Mutating a nanobody against an HMA domain-containing protein

The target is a protein containing an HMA (heavy-metal-associated) domain, and the binder is a nanobody.

Target sequence: MTLALMALKLKVPNIACEDCAAKISNSIHVMEPDAKVDVDVSDKTVTVESAASEESIKQIIVAAGYQIEGY

Starting nanobody: QVQLQESGGGLVQPGGSLRLSCAASGFTVSLYITGWFRQAPGKEREFVAASREFIGETNYADSVKGRFTISTDNAKNTVYLQMNSLNSGDTAVYYCAARIFTRYDVRDEENYKYWGQGTQVTVSS

Backbone model:
Amino acid sequence: MTLALMALKLKVPNIACEDCAAKISNSIHVMEPDAKVDVDVSDKTVTVESAASEESIKQIIVAAGYQIEGY
Amino acid sequence: QVQLQESGGGLVQPGGSLRLSCAASGFTVSLYITGWFRQAPGKEREFVAASREFIGETNYADSVKGRFTISTDNAKNTVYLQMNSLNSGDTAVYYCAARIFTRYDVRDEENYKYWGQGTQVTVSS
């Protein structure tokens, strides 16, 4: 049985520059090499499709030094 | 604010060598996927080489494997393309590019956000 994956979309208000986006993406891909990561610096959003749990992804982003709105 | 500037192009004889440089500003090259693409007159732009500096991986088009080497000098925030054993098929405008999303298909130019203006390489005898 194949479950449909929903994209996890997170608001990360302290994204300020392209290097921030690169760091977030790199941190996720170290743990989840096959993840799809999209970071929008203007909207300050991170969209992730991964086999990892929502909580795992959030913890990776927080550990990288970024805040998640409502987390 | 993000800028890529290529240099080092020129005229070279077949069998010769040339090193292209890509100076970056506004971002830290070691955090990005960086790559080289080329476009010959009347042809579509094609992938040449890419580096995922963060994880130490490189990828090359089959047509340049063993002849071209991509490398990075992090102190100068610069990416290089060393081109050896050049032939007439290598004549093209070479573009440096960078991307911030790490979907592991580095060959797809549509995913590269930042581009330089290109430097001409001409191989002729």
């Amino acid at each position: 049985m194949t479950l449909a994956l929903m994209a996890l979309k997170l608001k990360v208000p302290n994204i300020a520059c392209e290097d921030c986006a690169a760091k977030i993406s790199n941190s996720i891909h170290v743990m989840e090499p096959d993840a799809k990561v999209d970071v929008d610096v203007s909207d300050k959003t991170v969209t992730v499709e991964s086999a990892a749990s929502e909580e795992s992804i959030k913890q990776i982003i927080v550990a990288a030094g970024y805040q998640i709105e409502g987390y | 604010q993000v800028q890529l500037q290529e240099s080092g192009g020129g005229l070279v004889q077949p069998g010769g060598s040339l090193r292209l440089s890509c100076a970056a500003s506004g971002f830290t090259v070691s955090l990005y996927i960086t790559g080289w693409f080329r476009q010959a007159p009347g042809k579509e732009r094609e992938f040449v080489a890419a580096s995922r500096e963060f994880i130490g991986e490189t990828n090359y088009a089959d047509s340049v494997k063993g002849r071209f080497t991509i490398s990075t000098d992090n102190a100068k925030n610069t990416v290089y393309l060393q081109m050896n054993s050049l032939n007439s098929g290598d004549t093209a405008v070479y573009y440096c590019a960078a991307r911030i999303f790490t979907r592991y298909d580095v060959r797809d130019e549509e995913n590269y956000k930042y581009w330089g203006q290109g430097t001409q390489v001409t191989v002729s005898s």

Numbering runs sequentially along each chain, without an antibody scheme. The site combines a helical face of the target, from E18 to V30, with the neighbouring loop and strand, A35 to D38.

At the start, the nanobody's CDR1 loop meets the helix: T28 hydrogen-bonds to target D19, L31 lies against target D19 and K23, and Y32 contacts target E18, D19 and A22. F54 in CDR2 covers target N26 and V30. In CDR3, R103 leans on target K36, while K113 and Y114 engage target E18.

All structures and binding changes here are computed, and none is measured. Each mutant is built on and compared with the working design, the best so far.

Mutant 1. F101 in CDR3 only grazes target S25. What does adding a hydroxyl with F101Y do? Prediction: Predicted affinity is about level, and the starting sequence remains the working design. The mutant cannot be placed reliably, so the hydroxyl's partners, if any, are unknown.

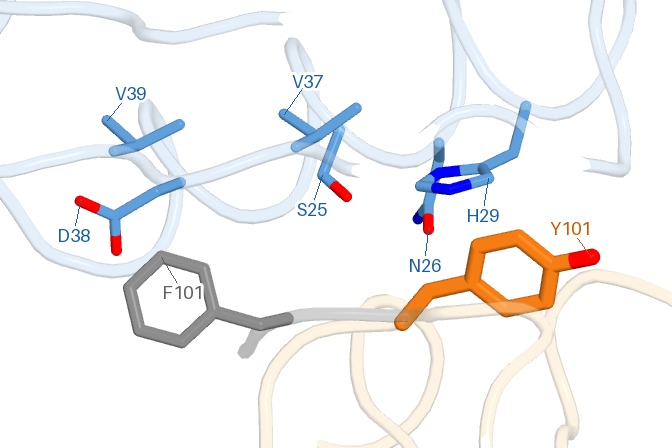
F101Y near target S25, N26 and H29, with the old side chain gray, the new one orange and target residues blue. Only one of the repeated predictions is pictured each time, with dashes for its possible hydrogen bonds; the text follows the consensus of the predictions, so the two can differ.

Mutant 2. T28 hydrogen-bonds to target D19 through both backbone and side chain, and F101 brushes target S25. How does T28K+F101I fare? Prediction: The modelled interaction gets weaker, with no dependable binding geometry, and both swaps are dropped. Lysine may not replace threonine's short hydrogen bond despite its complementary charge, though F101I could also be responsible.

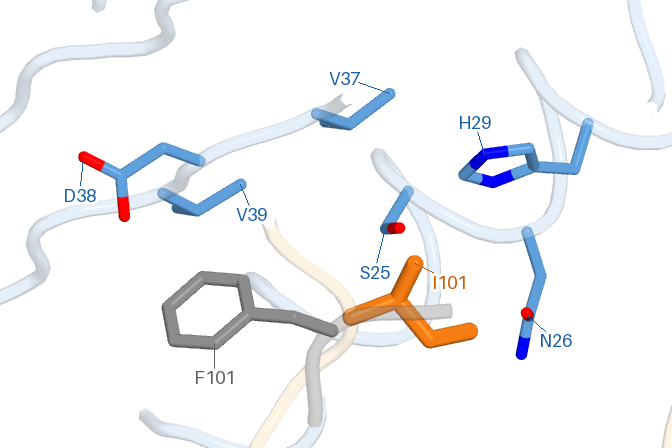
F101I beside target S25, N26, H29 and V37.

Mutant 3. L31 rests on target D19 and K23, and its backbone bonds to target N26. T102 in CDR3 skims target S25 and H29. What follows from L31N+T102Q? Prediction: The pair is predicted to impair binding and is discarded. Its placement is uncertain, but losing leucine's nonpolar packing is a plausible cost.

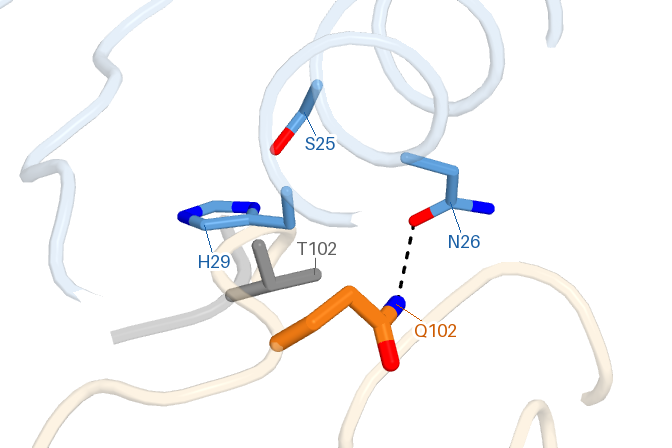
T102Q with target S25, N26 and H29.

Mutant 4. Y104 in CDR3 has no consistent target partner. Does Y104R matter? Prediction: Predicted affinity rises, and R104 joins the working design. The arginine also lacks a steady contact, but the nanobody shifts. F101 settles on target N26, L31 leaves target K23, and Y32 loses its bonds to the backbone of target E18 and D19. Positive charge may suit this acidic target, although the contacts give no clear explanation.

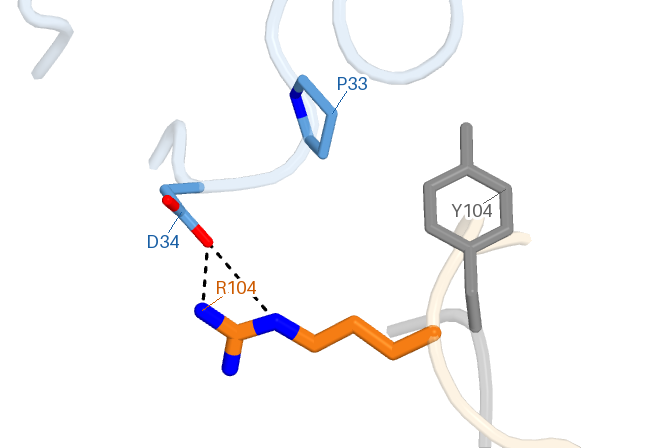
Y104R near target P33 and D34.

Mutant 5. F101 now lies against target N26, H29 and V30. What does F101Y do in this setting? Prediction: This time it is predicted to destabilize the complex, so phenylalanine stays. No trustworthy arrangement emerges. Perhaps the more closely packed ring has little room for a hydroxyl.

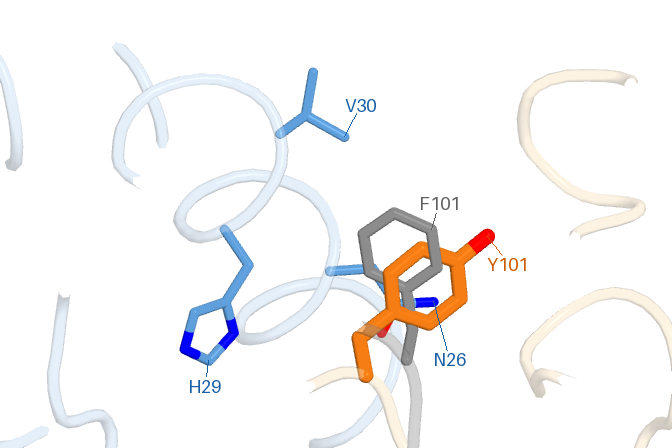
F101Y overlaid on the earlier pose, beside target N26, H29 and V30.

Mutant 6. I55 in CDR2 just reaches target V30, and T102 has no regular contact. What is the effect of I55L+T102S? Prediction: Predicted affinity falls, and neither swap is kept. Both are chemically mild, and without a reliable structure the loss is unexplained.

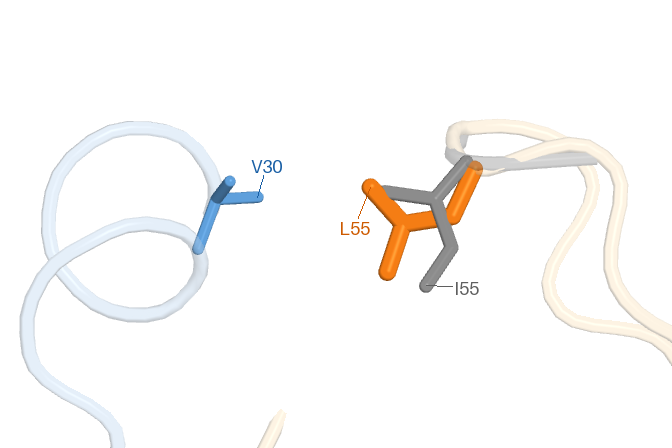
I55L overlaid on the earlier pose, next to target V30.

Mutant 7. F101 covers target N26, H29 and V30, T102 lacks a partner, and R103 lies along target V30 and P33. What happens with F101Y+T102S+R103G? Prediction: The modelled interaction gets stronger, and all three swaps carry forward. The nanobody moves, and the backbones of Y101, S102 and G103 hydrogen-bond to target S25, the backbone of target V37, and target K36, respectively. Y101 rests on target H29, I100 reaches target A21, and CDR1 recovers contacts with target K23 and E18. Smaller residues probably let CDR3 approach the strand, though no single swap can be credited.

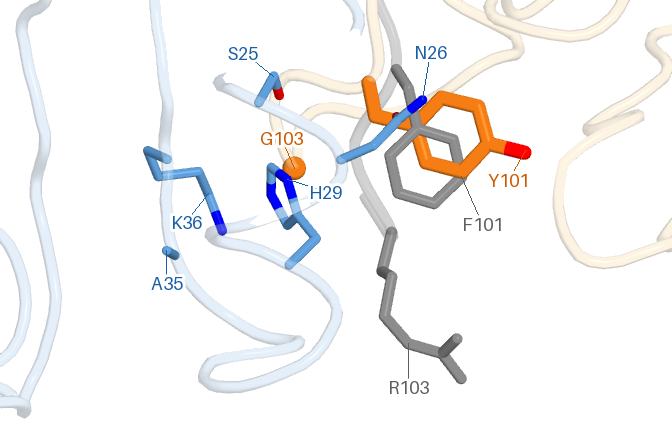
F101Y and R103G with target S25, H29, A35 and K36.

Mutant 8. The backbone of G103 bonds to target K36, while the nanobody's T34 (CDR1) and E109 (CDR3) make no lasting contact. How does T34I+G103R+E109D compare? Prediction: Predicted affinity falls sharply, no convincing complex forms, and the set is rejected. Arginine may disturb a loop shape that glycine permits, but the other swaps could contribute.

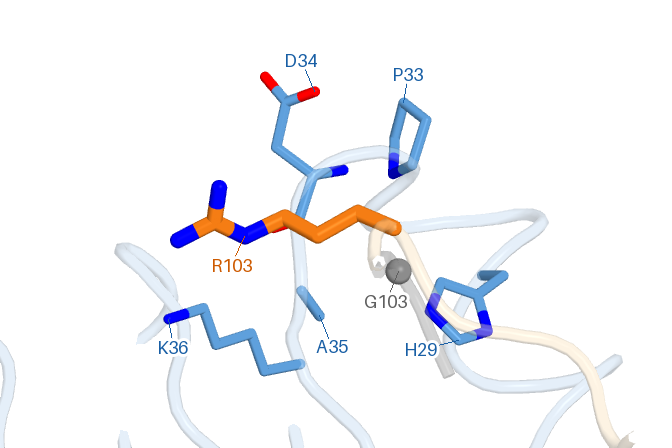
G103R near target H29 and P33 to K36.

Mutant 9. L31 sits against target D19 and K23, and F54 against target N26 and V30. What comes of L31Y+F54I? Prediction: The swaps are predicted to impair binding and are set aside. Y31 preserves leucine's contacts and Y32 gains a bond to target D19, but I54 touches only target N26. Uncovering the nonpolar target V30 is a likely cost.

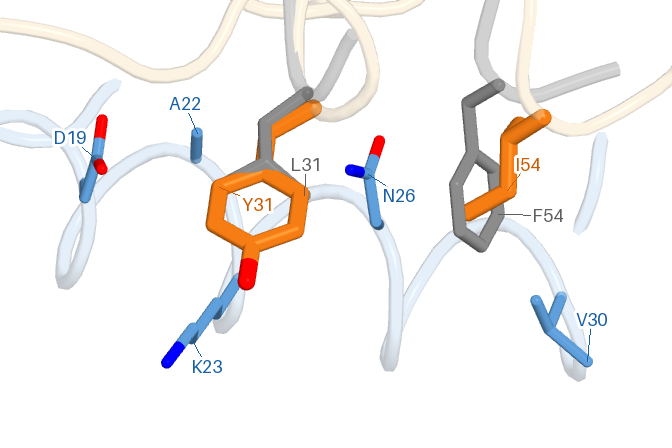
L31Y and F54I with target D19, K23, N26 and V30.

Mutant 10. F54 spans target N26 and V30, and G103 bonds to target K36. What does F54L+G103D do? Prediction: The modelled interaction gets much weaker, with no reliable placement, so the working design stands. Aspartate could in principle pair with lysine, but losing glycine's flexibility, the aromatic ring or both may matter more.

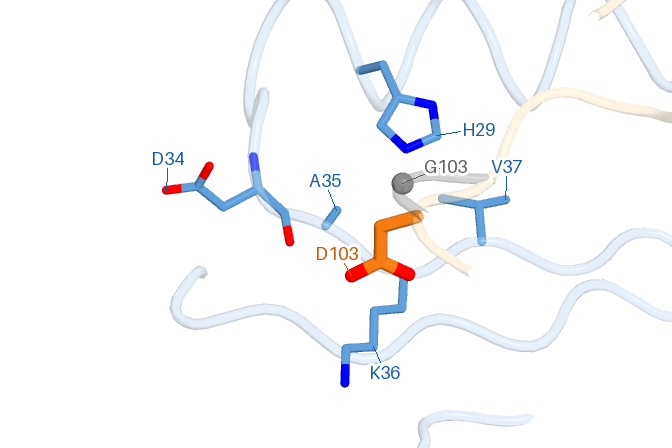
G103D beside target H29, D34 and K36.

Mutant 11. I100 in CDR3 nestles against target A21, A22 and V39, while F54 meets target N26 and V30. Which way does F54D+I100V go? Prediction: It is predicted to destabilize the complex and is not retained. D54 loses steady contact, and V100 lies on target A22 and S25. Y101 trades its backbone bond to target S25 for bonds to target N26 and H29, while S102 and G103 release the strand. The lost packing and strand bonds probably both count.

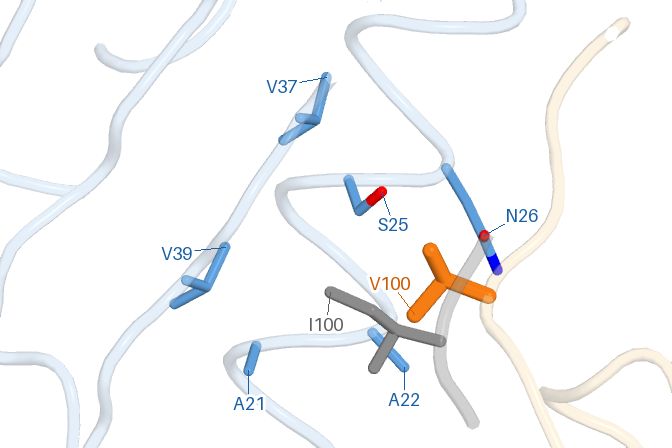
I100V among target A21, A22, S25 and V39.

Mutant 12. I100 occupies the same nonpolar patch, and Y101 rests on target H29 with its backbone bonded to target S25. What about I100L+Y101T? Prediction: A large fall in predicted affinity rules the pair out. The geometry is unresolved. Leucine's different branching may fit poorly, or the beta-branched threonine may distort the loop.

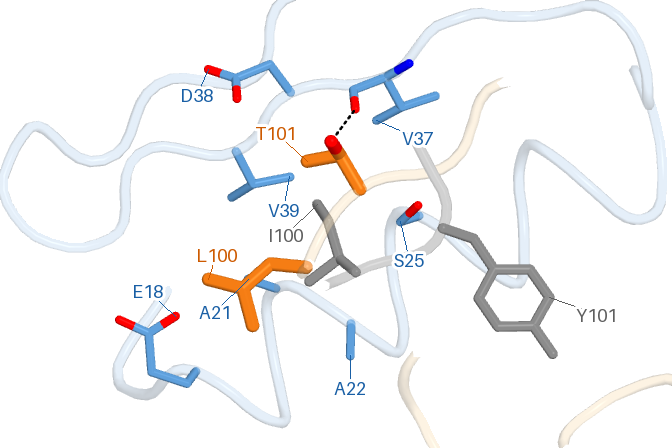
I100L and Y101T with target A21, A22, S25 and V39.

Mutant 13. Neither T34 in CDR1 nor D105 in CDR3 consistently touches the target. Does T34M+D105S change anything? Prediction: It is predicted to stabilize the complex, and both swaps are adopted. Neither new residue makes steady contact, but R52 gains a hydrogen bond to target H29, while Y101 presses on target S25 and bonds to the backbone of target A35. The benefit seems indirect, perhaps through loop support or reduced negative charge.

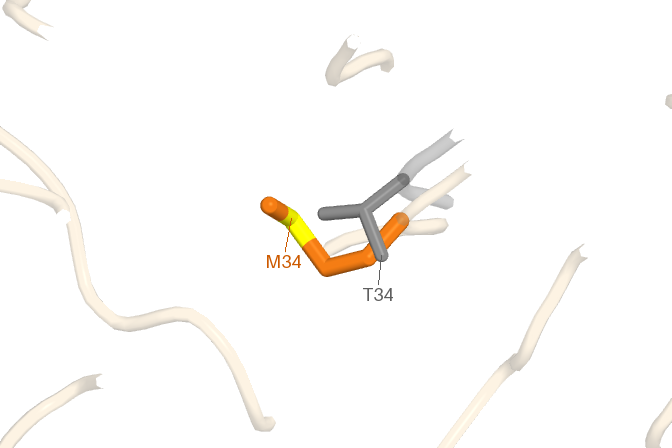
T34M, with no target residue close enough to draw.

Mutant 14. R52 in CDR2 hydrogen-bonds to target N26 and H29 and lies against the latter. R99 in CDR3 has no firm contact. How does R52N+R99F turn out? Prediction: Predicted affinity rises, and the pair enters the working design. N52 merely brushes target N26, I100 leaves target V39, and Y101 loses packing against target S25 and a bond to the backbone of target P33. However, Y32 gains packing and hydrogen bonds at target D19, which may outweigh those losses.

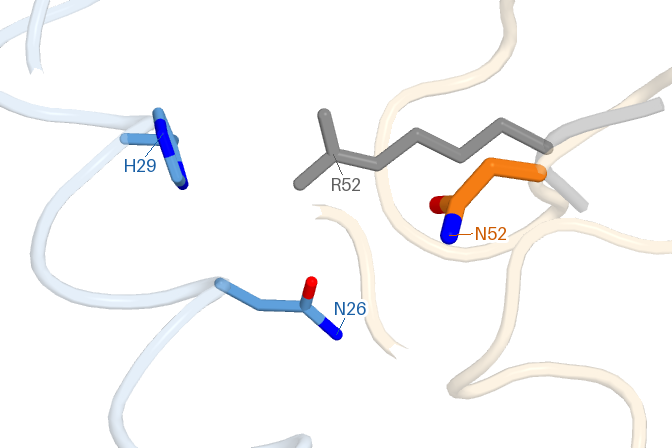
R52N next to target N26 and H29.

Mutant 15. I33 in CDR1 has no stable target partner, and I55 lightly touches target N26. What results from I33V+I55L? Prediction: The modelled interaction gets stronger, and both swaps stay. V33 remains out of steady contact, while L55 joins F54 against target V30. This nonpolar contact plausibly helps, but I55L was also part of the setback in mutant 6, so its context or companion swap seems to matter.

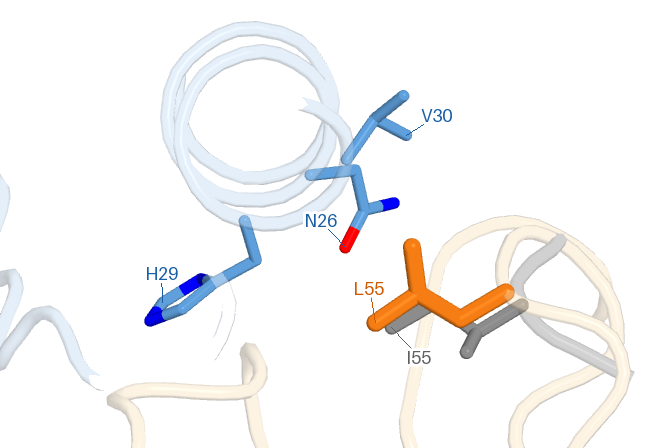
I55L with target N26, H29 and V30.

Mutant 16. F27 in CDR1 grazes target D19, and S102 pairs backbone to backbone with target V37. What does F27D+S102L bring? Prediction: It is predicted to impair binding severely and is abandoned. With no credible structure, the cause is uncertain. Leucine may crowd the strand, or aspartate may unsettle CDR1 and repel target D19.

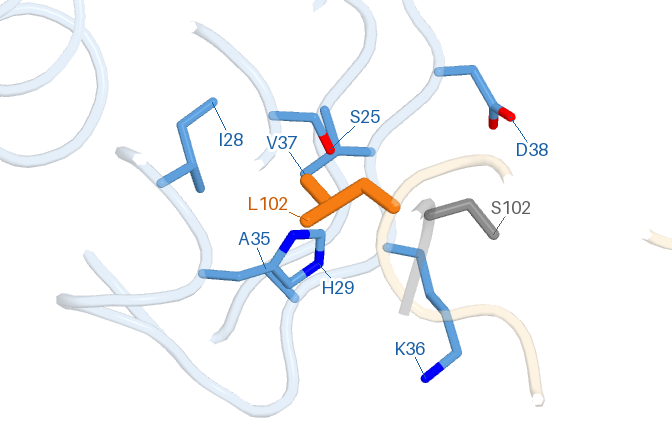
S102L overlaid on the earlier pose, near target I28, H29 and V37.

Mutant 17. Y32 contacts target E18, D19 and A22, hydrogen-bonding to both acidic residues. The backbone of G103 bonds to target H29 and K36. How does Y32E+G103R fare? Prediction: Predicted affinity falls steeply, and neither swap survives. The mutant has no well-defined placement. Glutamate probably faces repulsion from the acidic patch, and arginine may again disrupt the loop.

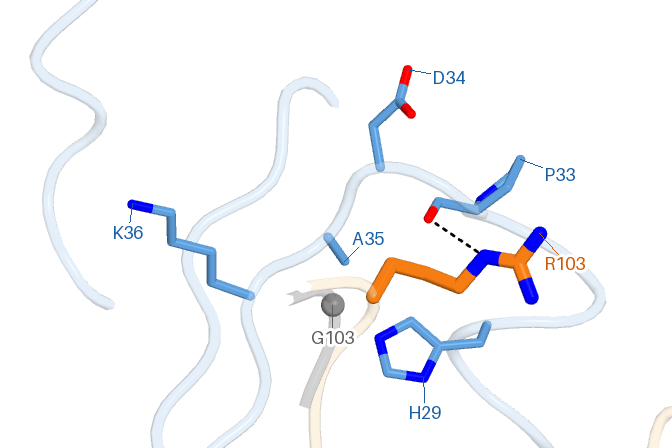
G103R beside target H29, A35 and K36.

Mutant 18. F54 covers target N26 and V30, Y101 contacts target S25 and H29, and S102 bonds to target V37. What is the effect of F54N+Y101N+S102T? Prediction: The modelled interaction gets weaker, leaving the working design unchanged. N101 and T102 preserve their predecessors' contacts, and N101 adds a backbone bond to target H29. N54 misses target V30, making lost nonpolar packing the most visible suspect.

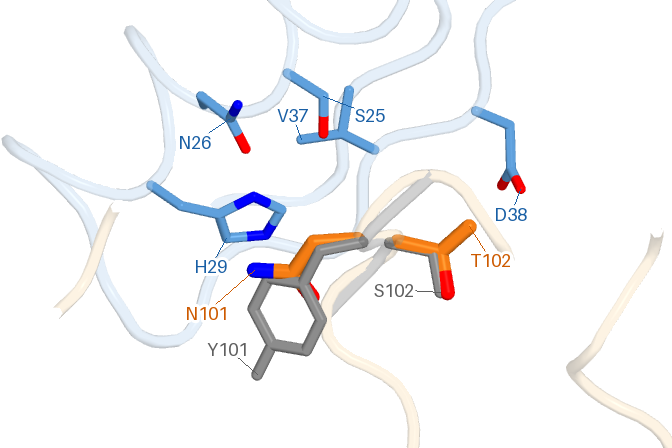
Y101N and S102T with target S25, H29 and V37.

The best design overall is mutant 15, whose predicted binding is far stronger than that of the start. It carries I33V+T34M+R52N+I55L+R99F+F101Y+T102S+R103G+Y104R+D105S.

Final nanobody: QVQLQESGGGLVQPGGSLRLSCAASGFTVSLYVMGWFRQAPGKEREFVAASNEFLGETNYADSVKGRFTISTDNAKNTVYLQMNSLNSGDTAVYYCAAFIYSGRSVRDEENYKYWGQGTQVTVSS

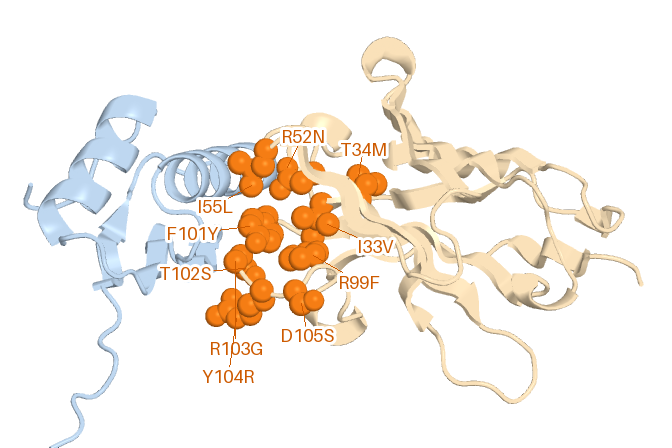
The final complex, with the target pale blue, the nanobody pale orange and side chains that differ from the start as orange spheres.

What does this target want from a binder? The final interface is modelled with confidence, and at the helix's acidic end the predictions favor hydrogen-bond donors and positive charge. T28 and Y32 bond to target D19, while K113 forms a salt bridge and Y114 a hydrogen bond with target E18. Along the helix they favor nonpolar side chains: L31 against target D19 and K23, I100 on target A21 and A22, and the aromatic F54 with L55 over target V30.

Toward the strand, the predictions favor a CDR3 that can offer its backbone. Y101 rests on target H29, the small S102 pairs with target V37, and G103 bonds to target H29 and K36. R104, initially without a partner, ends up lying along target K36 and forming a salt bridge with target D38.

The predictions argue against replacing the ring at binder position 54, giving up glycine at 103, putting a bulky residue at 102, or placing acidic residues near target E18 and D19. Each of these cautions is inferred from swaps made in combination. Context also counts: F101Y alone leaves predicted affinity level or lower, yet it belongs to the favored design alongside smaller neighbours.